# Reshaping a minibinder against a PfkB carbohydrate kinase domain protein

An isoleucine closes the sequence of this target, a carbohydrate kinase PfkB domain-containing protein, and the starting 90-residue minibinder gathered loop and strand residues around it. Nearby, the binder's fifth strand paired with a target strand, while a binder loop lay against target helices. Every structure and outcome here was computed, and none was measured.

Target sequence: MKNKFLYDFISVGSLSYDRNKYDDVINHSPVAGGAAAYSAKTSMDLGLRTGMVTSISDDYPLKKYLKQVDLIRKNKAKIPVFYNYFSGQTRVQKLFDFSTHITANNLPKNLSTKILFVAPLFDEISPDCYDWFNNEISCLVPSGWLREKRNNSSVFLKNNISKIHKGKWDIVVVSNDELISANISLSDLSKISKYLCVTKGNRGVEIFTNNESILVPAFEVKHKDLNGAGDVWATSFTIAISQGKNHIESAQFANACSAISIKYKGLEFRLIDREIHQLIDTI

Starting binder: VILRPVKRRIRDPRVAREAVRAFLEYIRELSGLSPDDVEIYISGNPGYRLYLTRRRRPAYELWARFRGYLYHLVYTERSGPRYAVKRRLR

Predicted structure:
Amino acid sequence: MKNKFLYDFISVGSLSYDRNKYDDVINHSPVAGGAAAYSAKTSMDLGLRTGMVTSISDDYPLKKYLKQVDLIRKNKAKIPVFYNYFSGQTRVQKLFDFSTHITANNLPKNLSTKILFVAPLFDEISPDCYDWFNNEISCLVPSGWLREKRNNSSVFLKNNISKIHKGKWDIVVVSNDELISANISLSDLSKISKYLCVTKGNRGVEIFTNNESILVPAFEVKHKDLNGAGDVWATSFTIAISQGKNHIESAQFANACSAISIKYKGLEFRLIDREIHQLIDTI
Amino acid sequence: VILRPVKRRIRDPRVAREAVRAFLEYIRELSGLSPDDVEIYISGNPGYRLYLTRRRRPAYELWARFRGYLYHLVYTERSGPRYAVKRRLR
């Protein structure tokens, strides 16, 4: 078989730990996470040859969750810990222990990948990452370029679109809450994207293209952990698009993948083709 | 609300009424306005094919023009709304 690309999928972004507190109940142990980890796990589960450009610490459970993912960059760094305080439908987030910066340094030259997936956690990725690879399709989850931190370590969102590379991303994925919190217009994001996808939790996703928008309802599931749902969605959608599916079909696929992922804590989910199709068949 | 059957495939009038209600809700959500005197075209499709299932499902397709947009809903008898489209006419 001829493979034009060294990787099917490269995920760029920091790893992290999440400590979740629900209605003042403290989680006993931190949960391995990070947008790049959720995306790499999703890609690996869907059978793609997956690389990751990240910073790594010795204690991160790579062999448990990301065994088949190839770590392209080998530099060690202290990875961040997010403290997530949930009350009802709101989340207050605090960020400690963040000092990494992801640049082109020590990256192999002329790397090729079919899909480039960029998902910063907190401004750690250089914006020129758009140009680091030879890729066919690009996806951006821009949350980490929109985040800022107050003096008390609480995280909030700000309209920092000017930090984003001016090139046209094939897919941009944001949540509706992020748009509101950061006061970002759909027009500004549409200028840098072919598909602008706005996730709406249990209401599904709205996808903006040229002169239309499409609302695709979500699957109803009892969730256990909502962290990473947007990253799983963005990854699944981008993979489906890369395989020649249209955006409605790709959103249905991504809704199913995200619905499965949120039934499990952190990275403990497994995307199995039979289970994805079984959920879609309930339609 | 004025219903205009485009095709005669109304297998279950209760499901068709549910589809119309869902469609009006989507127009309201996507436009931010309550649709008044909207003309809804509705057609049955006994074997609508969804991407990932290989199966065909009985469905209704609904269309309406409202405030410069064309709205379209696919509503399956099995599971209700599948997707809704809002498209600018100009």

Each variant was built on the current lead, the best design up to that point, and compared with it. All changes were made in the binder.

## The fifth strand and the helix-facing loop

The first change, P81->I, replaced a fifth-strand proline that only grazed target P217. Predicted binding improved, and the variant became the current lead. I81 packed against P217, while binder L50 gained packing on target Q252 and binder R54 a backbone hydrogen bond to target D281. The branched hydrocarbon side chain probably covered the target's proline ring better.

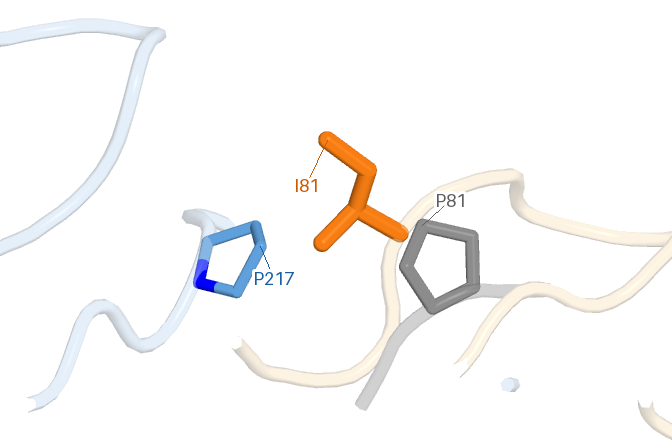
P81->I beside target P217, with the old side chain in gray, the new one in orange and the target in blue. Only one of the repeated predictions is pictured each time, with dashes for its possible hydrogen bonds; the text goes by what most predictions agree on, which may be fewer bonds.

L50->V + R54->Y altered the loop, where L50 packed on target Q252 and made a backbone hydrogen bond to it, and R54 held target D281 through packing, a backbone hydrogen bond and a salt bridge. The calculation suggested poorer binding, so neither change was kept. V50 only brushed the target, Y54 found no steady partner, and binder L52 lost its packing on target K245, E249 and I280. Binder Y48 gained a hydrogen bond to the backbone of target I283, but this apparently could not offset the lost charge pair and looser loop.

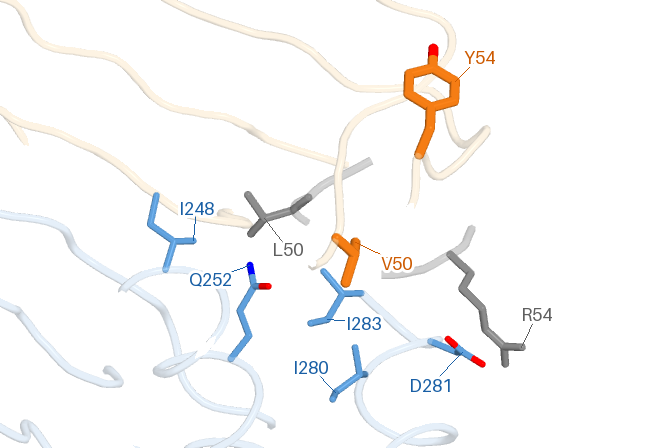
L50->V + R54->Y with target I248, Q252, I280, D281 and I283.

A84->H changed a fifth-strand residue whose backbone hydrogen-bonded to that of target L215. With histidine introduced, the computed verdict was severe impairment, and alanine stayed. The binder could no longer be placed reliably on the target. A bulky ring may not fit where the strands draw together.

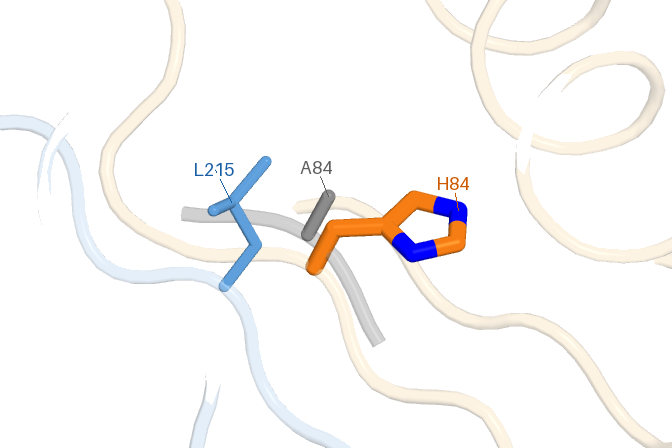
A84->H next to target L215.

## The first helix and contacts across the site

L30->Q + Y51->G involved a first-helix leucine that skimmed target E206 and S213, and a loop tyrosine that rested on target I248 and E249. When the pair was modeled, the complex was stabilized, and both changes entered the current lead. Q30 hydrogen-bonded to E206, whereas G51 made only faint contact and binder L50 stopped packing on target Q252. An amide suits a carboxylate neighbor better than leucine does, and glycine may have relaxed the loop, but their contributions were not separated.

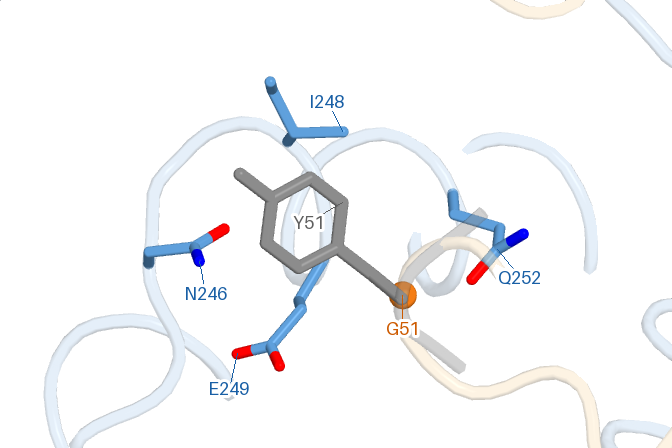
Y51->G with target N246, I248, E249 and Q252.

S79->T added a methyl group to a fifth-strand serine lying against the target's terminal I283. Predicted binding remained comparable, and serine was retained. T79 lay against the same isoleucine. Binder T53 gained a hydrogen bond to target Q252 and binder A84 packed on target L215, showing that added contacts need not bring a better prediction.

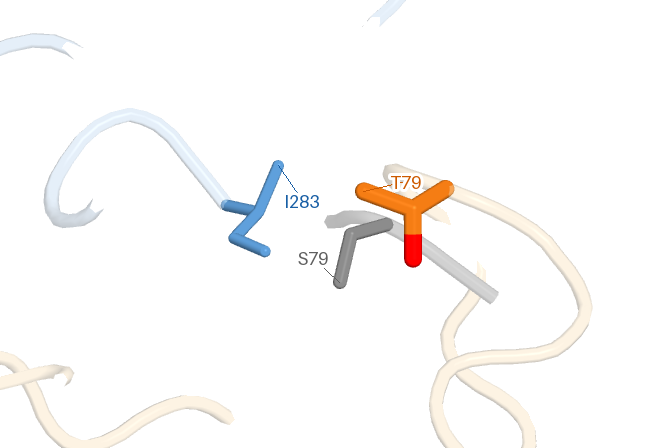
S79->T beside target I283.

V15->I + V85->I enlarged two valines: V15, in the first helix, had no lasting target contact, while V85, in the fifth strand, leaned on target E212 and I214. Evaluation suggested essentially unchanged binding in the model, so the current lead stood. I15 still had no steady partner and I85 met the same residues, so the extra carbons seemingly found little new to cover.

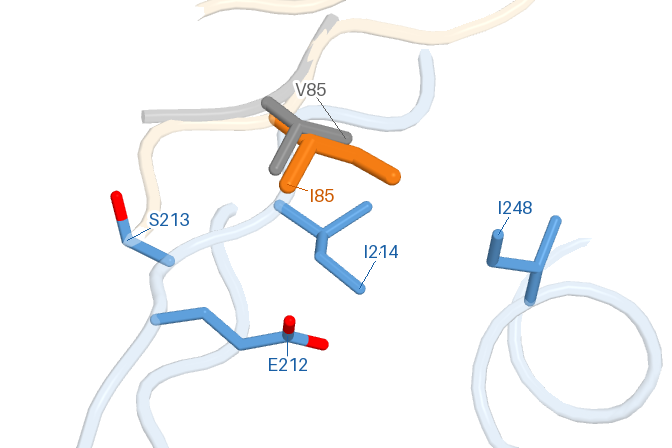
V85->I with target E212, S213, I214 and I248.

Q30->L + G51->Y + L73->I + K86->Q combined two reversions with two strand changes. Q30 had bonded to target E206, G51 had grazed target E249 and Q252, L73 had no stable contact, and K86 had paired backbones with target S213. The predicted verdict was impaired binding, and the set was dropped.

Y51 recovered its old packing and Q86 kept the backbone bond, but the E206 hydrogen bond disappeared. Binder Y26 and I81 also lost their packing on target L215 and P217, respectively. This fitted the earlier benefit of Q30 with G51, although the strand changes could have contributed.

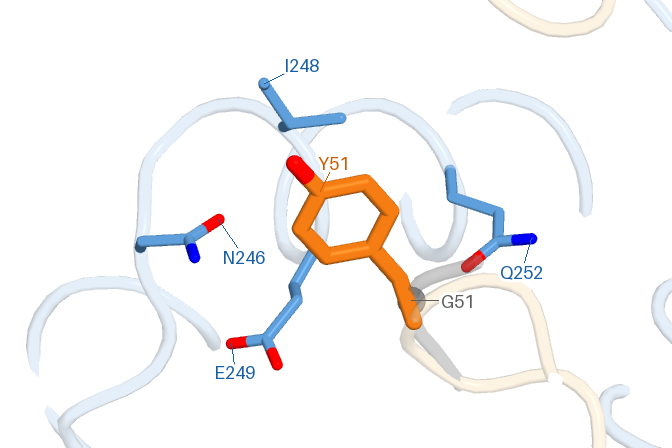
G51->Y with target N246, I248, E249 and Q252.

## Around the target's helices and chain end

In P5->R + L50->P + R82->A + V85->I, the first-strand P5 had no steady partner and L50 by then only skimmed target I248 and Q252. R82 lay against target I283, and V85 against target E212 and I214. When these changes were modeled, the complex was stabilized, and all four were carried forward.

P50 now packed on I283, as did binder T76, while A82 made only glancing contacts and R5 none that persisted. Binder Y48 and the G51 backbone hydrogen-bonded to Q252, as binder L52 gave up its own bond to Q252 and its packing on target F253 and I280. Proline may have set the loop in a new shape, with alanine making room. I85 kept the valine's partners and had shown no benefit earlier, but no change here could be credited alone.

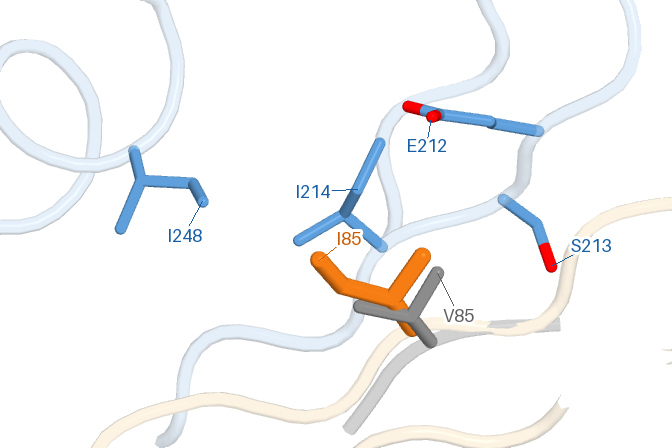
V85->I among target E212, S213, I214 and I248.

G51->N + R55->Y returned to the loop, where the G51 backbone bonded to target Q252 and R55 formed a salt bridge with target D281. Predicted binding deteriorated, and the current lead was kept. Both interactions vanished, along with the contacts of binder Y48 with Q252, binder P50 with target I283 and binder L52 with target E249. The loop may have depended on glycine's backbone freedom, on a positive charge facing D281, or on both.

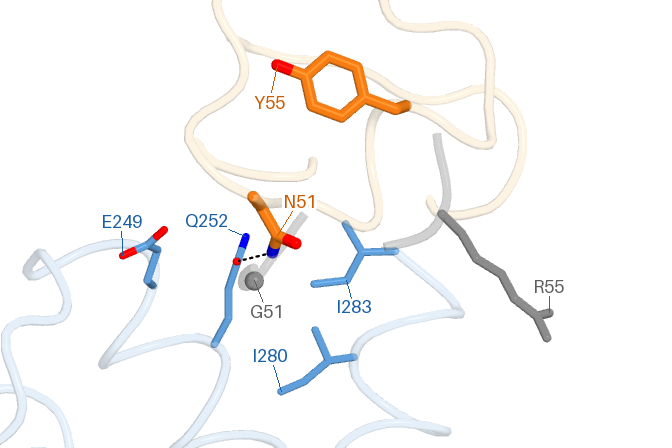
G51->N + R55->Y near target E249, Q252, I280 and I283, with the old binder laid onto the new pose.

Y48->L + L52->I + Y83->D + R88->K spanned loop and strand. Y48 had bonded to target Q252, L52 had rested on target K245 and E249, Y83 had covered target I248, and R88 had paired backbones with target N211. The calculation suggested far poorer binding, and the variant was discarded. No dependable arrangement emerged from which to read new contacts. Placing a charged aspartate against the nonpolar I248 was a plausible cause, though only one of several.

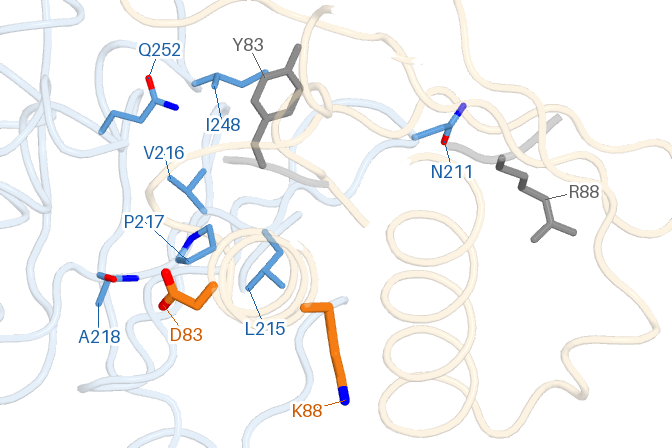
Y83->D + R88->K laid onto the earlier design's pose, with target residues including N211, L215, I248 and Q252.

## Along the paired strands

A82->G + K86->F changed an alanine in light contact with target V216, P217, Q252 and I283, and the lysine whose backbone bonded to target S213. The computed verdict was impairment, so neither change was adopted. F86 kept the bond and added packing on S213, and binder L52 regained target F253, but binder T76 lost I283. Glycine often destabilizes strands, which might have outweighed the added packing, though phenylalanine could also have been responsible.

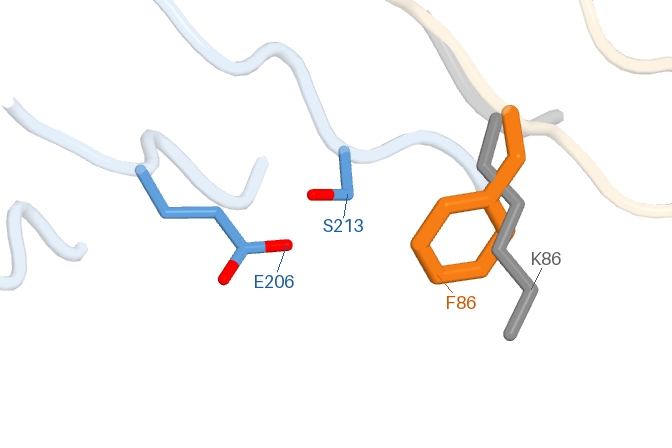
K86->F with target E206 and S213.

Y83->E altered only the tyrosine that covered target I248. When it was modeled, the complex was strongly destabilized, and tyrosine stayed. The variant had no trustworthy placement on the target. A carboxylate is costly to remove from water and cannot supply an aromatic ring's packing, which probably explained this result and may also have applied to aspartate at the same position.

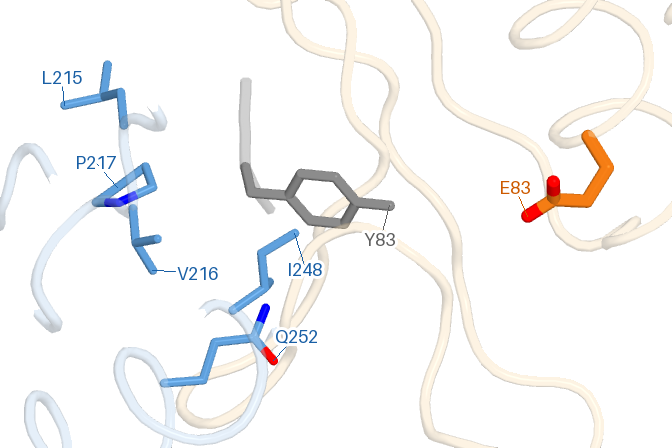
Y83->E laid onto the earlier design's pose, with target L215, V216, P217, I248 and Q252.

## Loop side chains and binder position 86

L52->F + K86->R replaced the leucine lying on target K245 and E249 and the lysine paired with target S213. Predicted binding remained comparable, leaving the current lead in place. F52 packed on K245 and target F253, and R86 preserved the backbone bond. The ring appeared to trade one contact for another of similar worth.

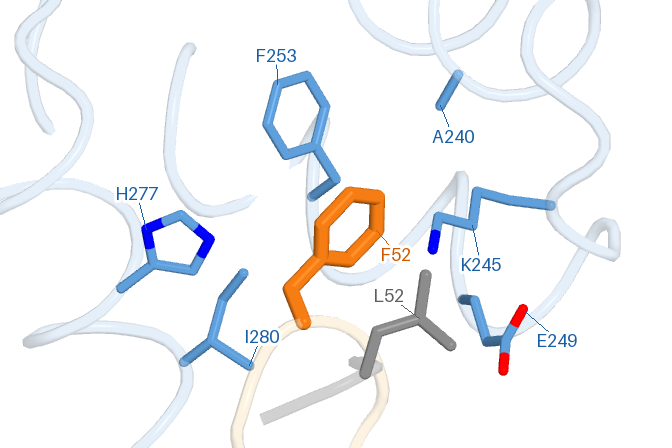
L52->F with target residues including K245, E249, F253 and I280.

L52->R put a charge in place of the same leucine on target K245 and E249. The prediction suggested little change in binding, and leucine was retained. R52 packed on E249, formed a salt bridge with it and hydrogen-bonded to the backbone of target G244. Those gains may only have repaid the cost of desolvating and ordering a long, flexible side chain.

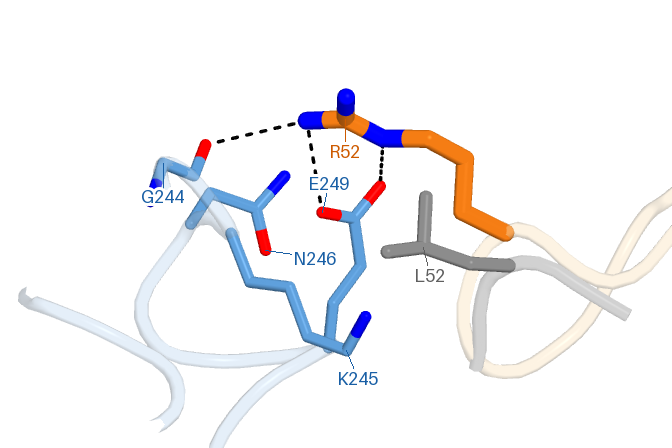
L52->R with target G244, K245, N246 and E249.

R78->V + K86->A shortened a loop arginine that lay across target T282 and I283, and the lysine paired with target S213. The modeled verdict was a large impairment of binding, and the pair was set aside. Without a reliable complex, contacts could not explain the result. Valine may have been too short to cover the chain end, or losing two positive charges may have mattered at this acidic site.

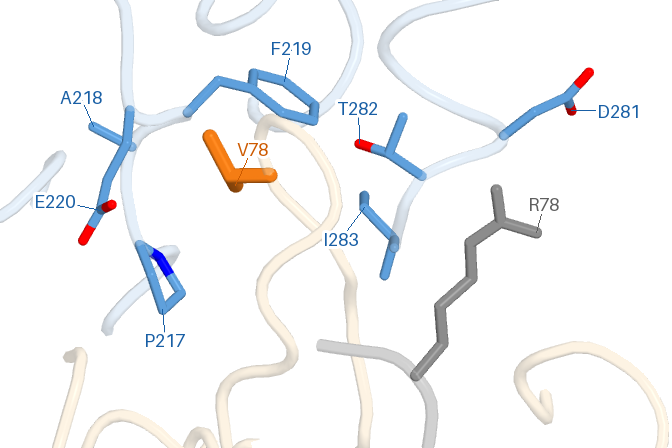
R78->V laid onto the earlier design's pose, with target residues including E220, D281, T282 and I283.

## The assembled interface

The best design overall carried P5->R + L30->Q + L50->P + Y51->G + P81->I + R82->A + V85->I. It was predicted to bind far better than the starting design, and its interface was modeled with confidence.

Final binder: VILRRVKRRIRDPRVAREAVRAFLEYIREQSGLSPDDVEIYISGNPGYRPGLTRRRRPAYELWARFRGYLYHLVYTERSGIAYAIKRRLR

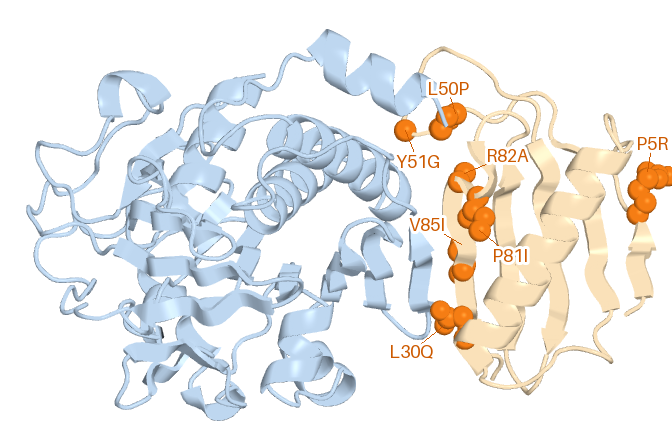
The final complex, with the target in pale blue, the binder in pale orange and side chains that differ from the start as orange spheres.

The predictions favored a binder strand whose backbone at positions 84, 86 and 88 paired with target L215, S213 and N211. Along it, single changes gave the clearest preferences: hydrophobic isoleucine at 81 against target P217, tyrosine rather than an acid at 83 against target I248, and small alanine rather than histidine at 84.

Combined changes gave more tentative support to an amide at binder position 30 facing target E206, proline and glycine at 50 and 51 near target I283 and Q252, and loop arginines reaching target D281 through I283. Binder positions 52, 79 and 85 accepted some alternatives with little predicted effect. The models argued most directly against acid at 83 and bulk at 84, and less certainly against glycine at 82 or removing the arginines around the target's chain end.